User: The target is chorismate pyruvate-lyase from Hamiltonella defensa subsp. Acyrthosiphon pisum.

Target sequence: MSTKKKSIIKCIDWRSIEEPDLPLEVAGWLMEAGSMTERFERHCHKIIIDLKHEGFIEHQALSDEKELLPESPRYWIREVVMCADDEPWLLGRTVIPQDTLSGPEHALLNLGKTPLGRYLFSSKDLKRDYIQTGRQGDLWARRSLLQLSNKPLLLTEVFLPASPLYCHSRNTKLA

Starting minibinder: MKKHRNYSEFELKLLLRFFRKAARELRKKEPGLSDEEVKEKVVKELKEYFDAEFVDAMVDEYLN

Structure prediction before any mutation:
């Protein structure tokens, strides 16, 4: 049976990057410059990726994401729920132009249930061009334009209610 | 000197804006603090929420 699946990421009210008016504890999470996976691992025993969707789509199927990425014949989409200790903590959506997948980055097609952050932050050529912050309903979200070997990809993350962001967790590992 | 991860100018400037906001608020609450005392207290506070390496990189780039 074929059903049309909608994105796990809904419409997000993105805010201006230049005017972040955030409490420091929220800002600490949304502006995490390193691997969100590694940061979450400091707050739980086990991270598991629940892979919801992978596939190529064409430019016309993108949302406002097309305004942030170069035009490409197609884009690789990867949508996951990151679960920590059996609780969903993060919705993740990665949009990768076909040209970004050239060379060593072709491996991104085969991540499967491997956390994206583990791949990205093992690379010396990773740069974050900017972060947008926003809300999906009552939930905090961020969206990063990343360059991997000077090739762009877009990562959108929605923080779910069980995640440490909503527990006022500090950046340090808890005993 | 300390080795820092390659943080973008965007990331460092954004963190600097949070530093400046926190410093202004601290001076209102404790107007007798010296500039160095304000810097030390705000840096300590930022390190509760951000990686210490990230905060140190911002300090090295903009505050030293």
């Amino acid at each position: 049976m074929s059903t049309k699946k909608k994105s796990i990421i809904k419409c997000i009210d993105w805010r201006s990057i230049e005017e972040p008016d955030l409490p420091l504890e929220v800002a600490g999470w949304l502006m995490e410059a390193g691997s969100m996976t590694e940061r979450f691992e400091r707050h739980c025993h086990k991270i598991i990726i629940d892979l919801k969707h992978e596939g190529f789509i064409e430019h016309q199927a993108l949302s406002d994401e097309k305004e942030l990425l170069p035009e490409s014949p197609r884009y690789w989409i990867r949508e996951v729920v990151m679960c920590a200790d059996d609780e969903p903590w993060l919705l993740g959506r990665t949009v990768i132009p076909q040209d970004t997948l050239s060379g060593p980055e072709h491996a991104l097609l085969n991540l499967g249930k491997t956390p994206l952050g583990r791949y990205l932050f093992s690379s010396k050529d990773l740069k974050r061009d900017y972060i947008q912050t926003g809300r999906q309903g009552d939930l905090w979200a961020r969206r990063s334009l990343l360059q991997l070997s000077n090739k762009p990809l877009l990562l959108t993350e929605v923080f779910l209610p069980a995640s440490p962001l909503y527990c006022h967790s500090r950046n340090t590992k808890l005993a | 000197m300390k080795k820092h991860r390659n943080y973008s100018e965007f990331e460092l400037k954004l963190l600097l804006r949070f530093f400046r906001k926190a410093a202004r608020e601290l001076r209102k609450k404790e107007p007798g603090l010296s500039d160095e005392e304000v810097k030390e207290k705000v840096v300590k506070e930022l390190k509760e929420y951000f990686d210490a390496e990230f905060v140190d990189a911002m300090v090295d780039e903009y505050l030293n």

Advisor: All structures and outcomes discussed here are computed predictions, plausible but not confirmed by measurement.

User: The first round is K13R. Binder Lys13, in helix 1, has no steady contact with the target. What happens?

Advisor: Predicted affinity increases slightly, and this becomes the working design. Arg13 keeps the positive charge and also has no steady partner, so the contacts do not explain the gain.

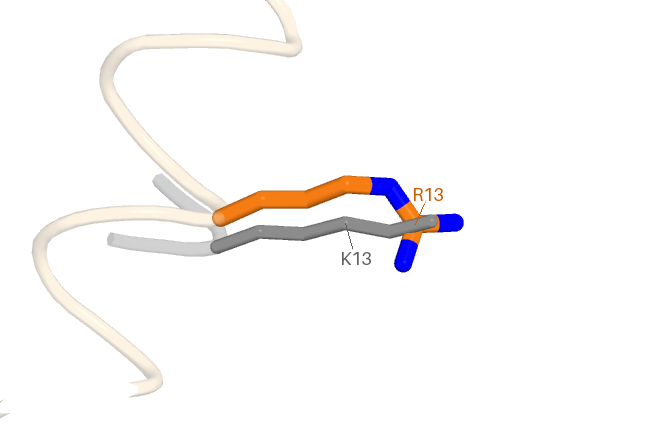
K13R is shown with the old side chain gray and the new one orange; target residues, blue in these close-ups, are too distant to appear here. Each close-up shows one of several predicted models, with close polar atoms joined by dashes; the description keeps to bonds found in a majority of the models.

User: What about F50G? Binder Phe50 sits in a loop, against target Ala27, Gly28 and Met31.

Advisor: It scores far below the working design, and the binder cannot be placed with confidence. Glycine probably leaves that nonpolar patch uncovered and makes the loop more flexible. Phe50 stays.

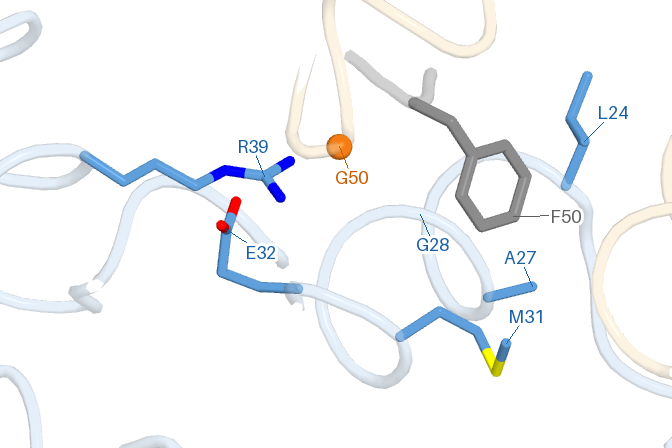
F50G is shown with target Leu24, Ala27, Gly28 and Met31.

User: Binder Glu45, in helix 2, rests against target Leu24. How does E45W fare?

Advisor: Predicted affinity decreases sharply, with no reliable bound arrangement. The large ring may be hard to accommodate, or the lost negative charge may matter. The substitution is dropped.

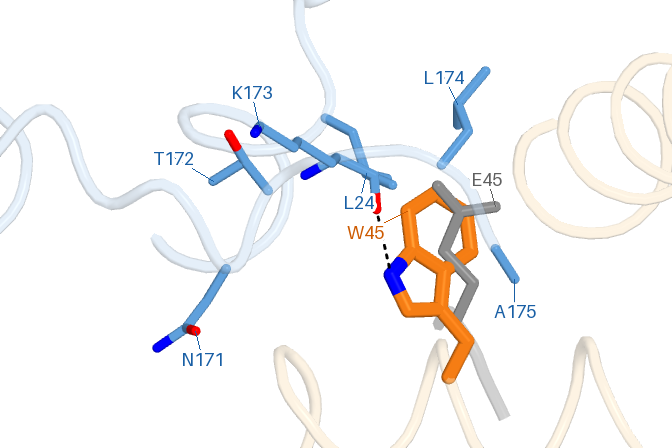
E45W appears with target Leu24 and the stretch from Asn171 to Ala175.

User: And E45Y, replacing the same glutamate beside target Leu24?

Advisor: That scores below the working design, so Glu45 remains. The binder's placement is again uncertain, but the result suggests that an uncharged aromatic ring is a poor replacement for this flexible acid.

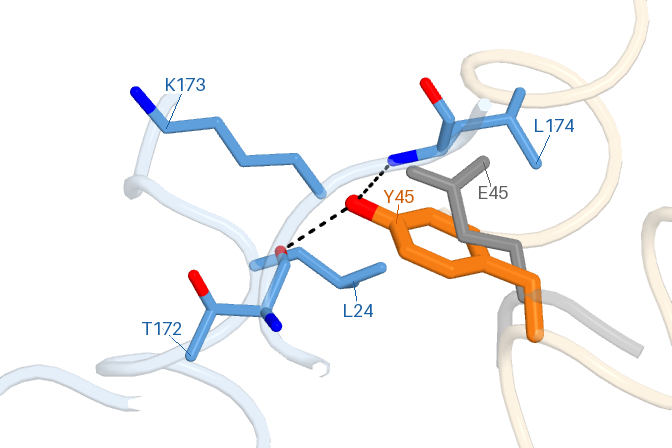
E45Y is drawn beside target Leu24, Thr172, Lys173 and Leu174.

User: Next is R5Y+S8Y+L26Q+Y49H. In the binder's opening loop, Arg5 grazes target Ala33, Gly34, Ser35 and Phe121, while Ser8 hydrogen-bonds to the backbone of target Arg128. Leu26 in helix 1 has no steady partner. Tyr49 in helix 2 lies against target Leu24 and Glu25, and its backbone hydrogen-bonds to target Arg39. What is the result?

Advisor: There is a large decrease in predicted affinity, and the set is discarded. No dependable pose emerges. Lost packing at binder Tyr49 could contribute, but no single substitution can be blamed.

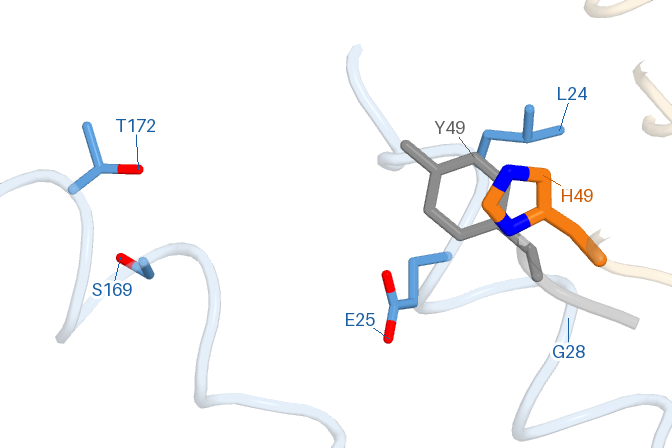
Y49H is shown with target Leu24, Glu25 and Gly28.

User: What does E45L do at the binder glutamate that touches target Leu24?

Advisor: It scores below the working design and is not kept. Leu45 still meets target Leu24. Elsewhere, binder Arg5 gains target Gly34 and binder Phe54 trades target Ala33 for Met31, while binder Phe10 loses target Asp129 and the bond to target Arg39 disappears. Since tryptophan, tyrosine and leucine all fall short, glutamate's charge or polarity probably matters here.

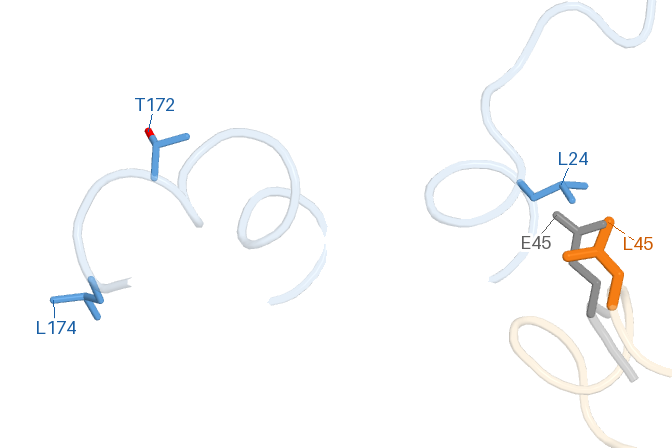
E45L appears beside target Leu24, Thr172 and Leu174.

User: How about S8Q, at the binder's loop serine that hydrogen-bonds to the backbone of target Arg128?

Advisor: Predicted affinity is essentially unchanged, and Ser8 stays. Gln8 only brushes target Lys127 and Arg128. Other contacts rearrange, with binder Phe10 replacing Glu11 against target Arg128. The serine's bond seems dispensable, or its loss is offset.

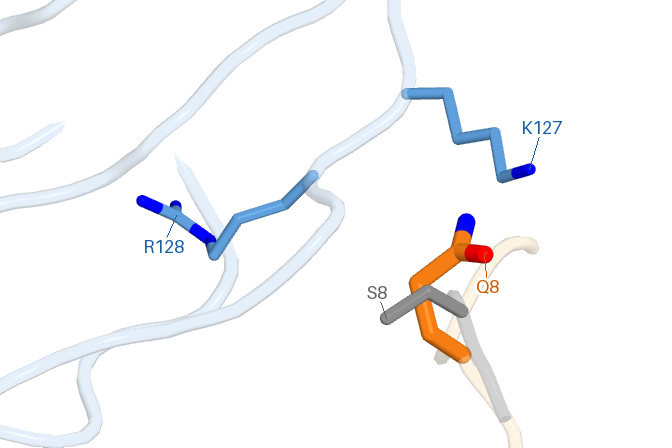
S8Q is drawn with target Lys127 and Arg128.

User: Y49V changes the binder tyrosine that covers target Leu24 and Glu25 and bonds through its backbone to target Arg39. How does it compare?

Advisor: Predicted affinity decreases, so Tyr49 is retained. Val49 touches target Leu24 and Arg170 but not Glu25 or Arg39, and binder Phe18 loses target Leu24. The short, branched side chain probably covers this surface less well, and new salt bridges from binder Arg5 to target Glu32 and Glu38 do not make up the difference.

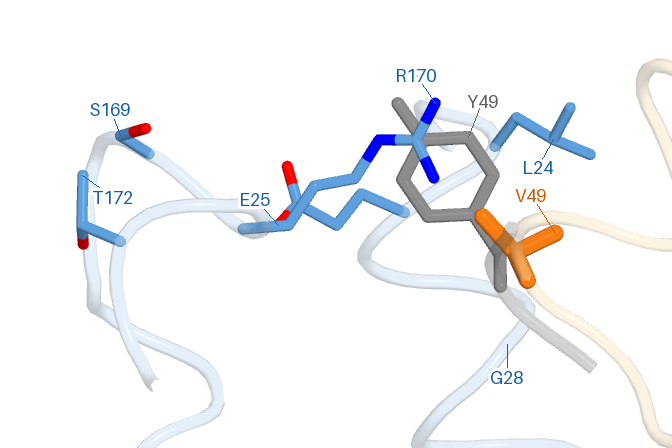
Y49V is shown with target Leu24, Glu25, Gly28 and Arg170.

User: Binder Phe54, in helix 3, leans on target Ala33. What follows from F54Y?

Advisor: It scores above the working design and takes its place. Tyr54 still contacts target Ala33, while binder Phe50 loses target Met31. The added hydroxyl may suit a partly exposed site while the ring preserves packing, although no new contact explains the gain.

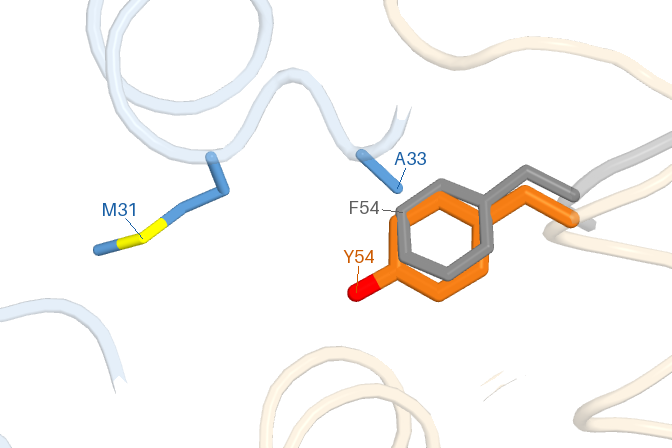
F54Y appears with target Met31 and Ala33.

User: Now comes E11D+L14P+F18V+D51E. Binder Glu11, in a loop, packs and forms a salt bridge with target Arg128. In helix 1, Leu14 touches target Met31, and Phe18 touches target Pro20, Leu22, Leu24 and Ala27. Binder Asp51, in a loop, currently has no steady partner. What do they do together?

Advisor: Predicted affinity increases slightly, and all four are carried forward. Asp11 only skims target Arg128, Asp129 and Tyr130. Pro14 sits against target Met31 and Ile131, Val18 meets target Ala27 and Met31, and Glu51 forms a salt bridge with target Arg42.

Binder Arg13 now hydrogen-bonds to the backbone of target Asp129, binder Arg17 reaches target Ile17, and binder Phe50 regains target Met31, though binder Arg5 and Phe10 lose contacts. Smaller nonpolar residues may let helix 1 settle around target Met31, and glutamate's extra length may help the salt bridge, but their separate effects are unknown.

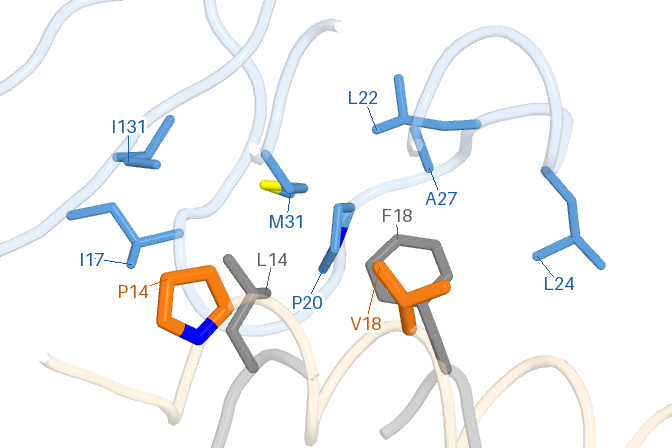
F18V and L14P are shown with target Pro20, Leu24, Ala27, Met31 and Ile131.

User: Binder Arg17 in helix 1 lies along target Ile17, Glu18 and Pro20. What about R17W?

Advisor: The variant scores far below the working design and is set aside. Trp17 keeps target Glu18 and Pro20 but loses Ile17, while binder Phe10 picks up target Phe121. A flexible, positive side chain probably suits the surroundings of acidic target Glu18 better than a rigid ring.

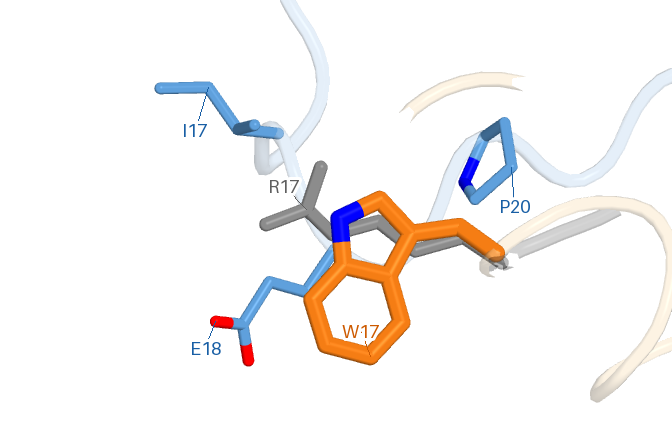
R17W is drawn with target Ile17, Glu18 and Pro20.

User: And P14F, where the binder's helix 1 proline contacts target Met31 and Ile131?

Advisor: Predicted affinity decreases greatly, so Pro14 stays. Phe14 touches target Ile17, Pro20, Ala27 and Met31, but the binder shifts. Its Arg13 loses the bond to target Asp129, and its Arg17 leaves target Ile17 and Pro20. The bulky ring seems to gain contacts at its neighbors' expense.

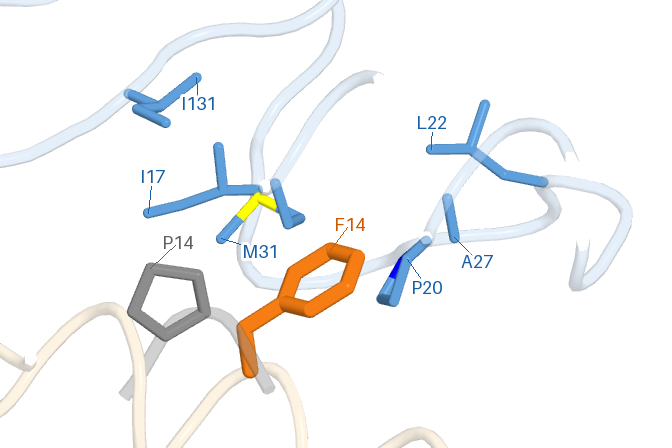
P14F appears among target Ile17, Pro20, Ala27, Met31 and Ile131.

User: Binder Tyr7, in the opening loop, rests on target Ala33. How does Y7R do?

Advisor: It falls far below the working design, which keeps Tyr7. Arg7 finds no stable partner, and binder Tyr54 loses a hydrogen bond that it makes in the working design to the backbone of target Met31. Binder Lys3 also approaches the like-charged target Arg42. The tyrosine ring probably helps seat this loop on a small nonpolar surface.

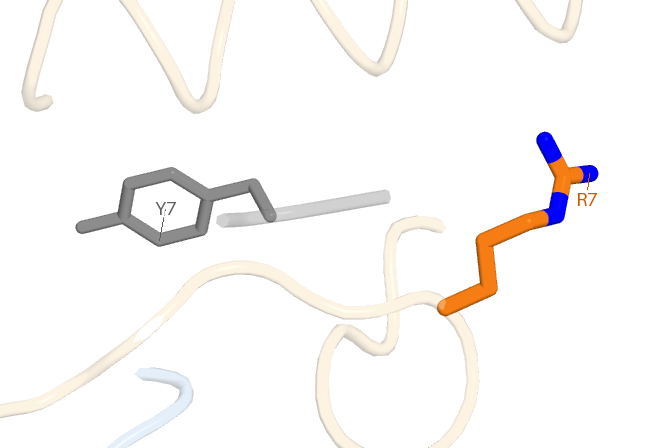
Y7R is shown with the old binder overlaid on the new pose and no target residue near enough to draw.

User: V18E changes the binder's helix 1 valine, which touches target Ala27 and Met31. What is predicted?

Advisor: Modelled affinity decreases steeply, and no trustworthy pose results. Pressing a charge against nonpolar residues likely strips away its water without supplying a partner. Val18 remains.

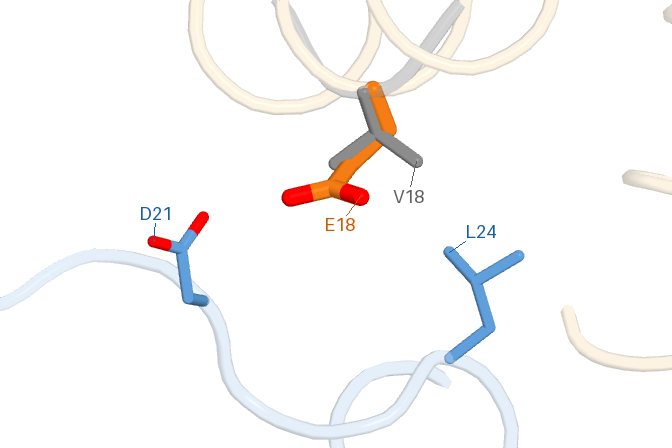
V18E appears near target Asp21 and Leu24, with the old binder overlaid on the new pose.

User: What about R17F, at the binder arginine along target Ile17, Glu18 and Pro20?

Advisor: It scores below the working design and is dropped. Phe17 touches the same residues, but the pose moves. Despite a new salt bridge from binder Glu9 to target Lys127, binder Tyr7, Arg13 and Pro14 lose target Ala33, Asp129 and Ile131, respectively. As with tryptophan, aromatic packing appears not to replace arginine's charge and flexibility.

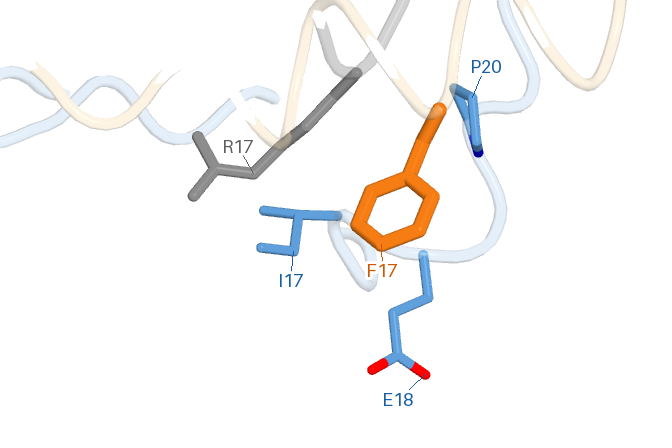
R17F is shown beside target Ile17, Glu18 and Pro20.

User: Binder Arg24 in helix 1 makes no lasting target contact. What does R24K bring?

Advisor: It brings a slight increase in predicted affinity and joins the working design. Lys24 has no lasting contact either, so the interface offers no clear explanation.

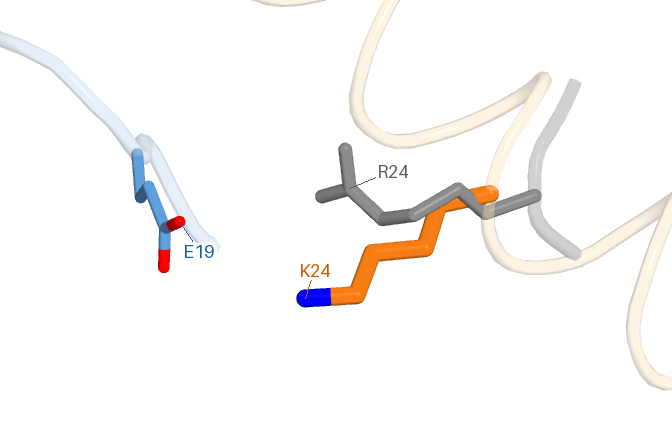
R24K is drawn with target Glu19.

User: Binder Lys41 in helix 2 also lacks a steady partner. How does K41R compare?

Advisor: It scores about level with the working design, and Lys41 stays. Arg41 does not engage the target. Elsewhere, binder Lys3 gains a salt bridge with target Glu38, while binder Lys2 nears the like-charged target Lys173, effects that may cancel.

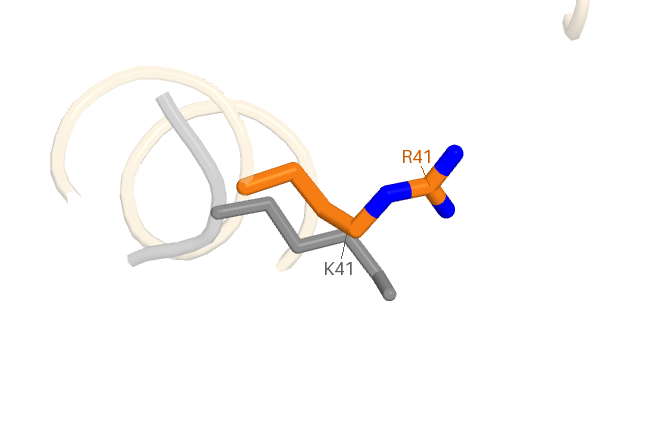
K41R is shown with no target residue within drawing distance.

User: Next is P14M+E45Y+E48K+Y54M. Binder Pro14 contacts target Met31 and Ile131. In helix 2, Glu45 touches target Leu24, and Glu48 forms a salt bridge with target Arg170. Binder Tyr54 rests on target Ala33 and bonds to the backbone of target Met31. What happens?

Advisor: Predicted affinity decreases sharply, the binder's placement is unresolved, and none of these is kept. E45Y was already unfavorable alone. Lys48 might repel target Arg170, and Met54 lacks tyrosine's hydroxyl, but this round cannot separate the causes.

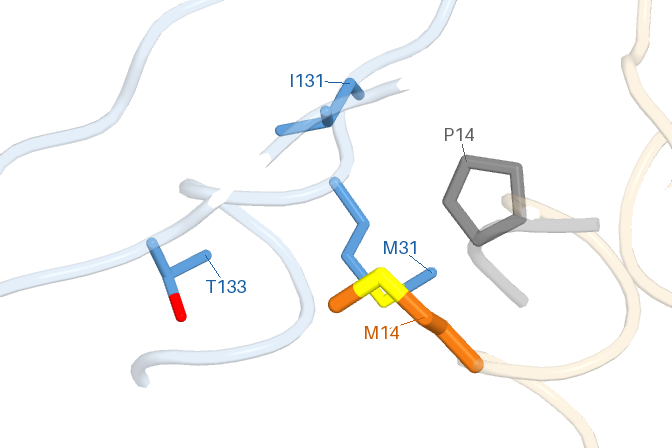
P14M appears with target Met31, Ile131 and Thr133.

User: Binder Asp11, in the loop, lightly touches target Arg128 and Asp129. What does D11H do?

Advisor: It scores far below the working design, without a reliable pose, so Asp11 stays. Such light contacts do not explain so large a loss. Both glutamate and aspartate are tolerated here, which suggests that negative charge near target Arg128 helps.

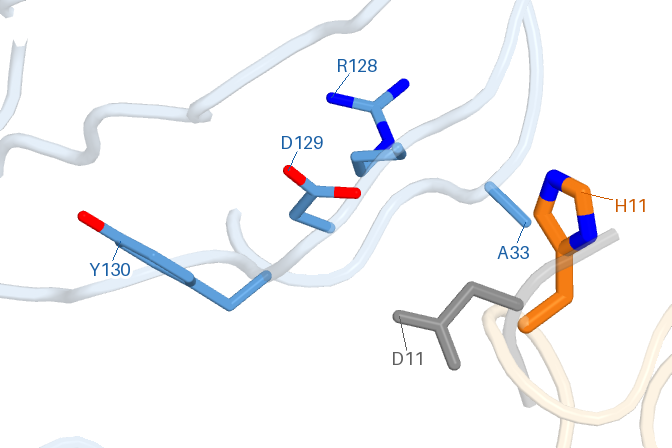
D11H is shown with target Ala33, Arg128, Asp129 and Tyr130.

User: Which design is best overall?

Advisor: It carries E11D+K13R+L14P+F18V+R24K+D51E+F54Y and scores far above the starting design, with moderate confidence in its predicted interface.

Final sequence: MKKHRNYSEFDLRPLLRVFRKAAKELRKKEPGLSDEEVKEKVVKELKEYFEAEYVDAMVDEYLN

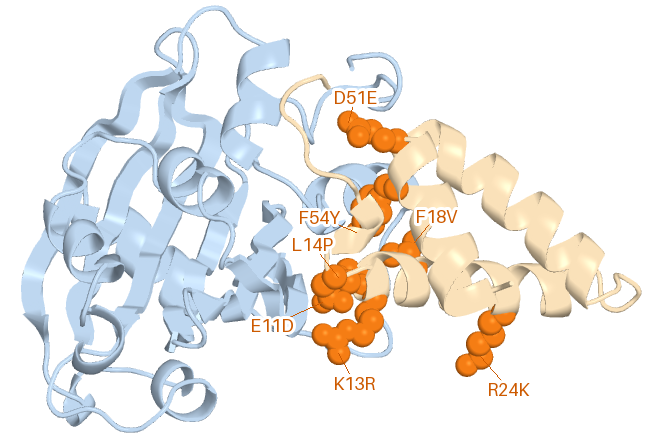
The whole final complex is shown with the target pale blue, the binder pale orange and side chains that differ from the start as orange spheres.

User: What does this target want from a binder?

Advisor: The predictions favor nonpolar cover over target Leu24, Ala27, Gly28, Met31, Ala33 and Ile131. The binder supplies it with compact Pro14 and Val18, aliphatic Leu46 and the rings of Tyr7, Phe10, Tyr49, Phe50 and Tyr54. Single substitutions support aromatic residues at binder positions 7, 49 and 50, and tyrosine over phenylalanine at 54.

Around that patch, they favor complementary polar groups. Binder Arg17 lies along target Ile17, Glu18 and Pro20, and binder Arg13 bonds to the backbone of target Asp129. Binder Lys21, Glu48 and Glu51 pair with target Asp21, Arg170 and Arg42, respectively, though none of those pairs is tested alone. Acidic side chains also appear preferable at binder positions 11 and 45.

The changes to avoid in the binder, by these predictions, are a bulky ring at 14, an aromatic residue at 17, a negative charge at 18, hydrophobic replacements at 45, histidine at 11 and removal of the rings at 7, 49 or 50.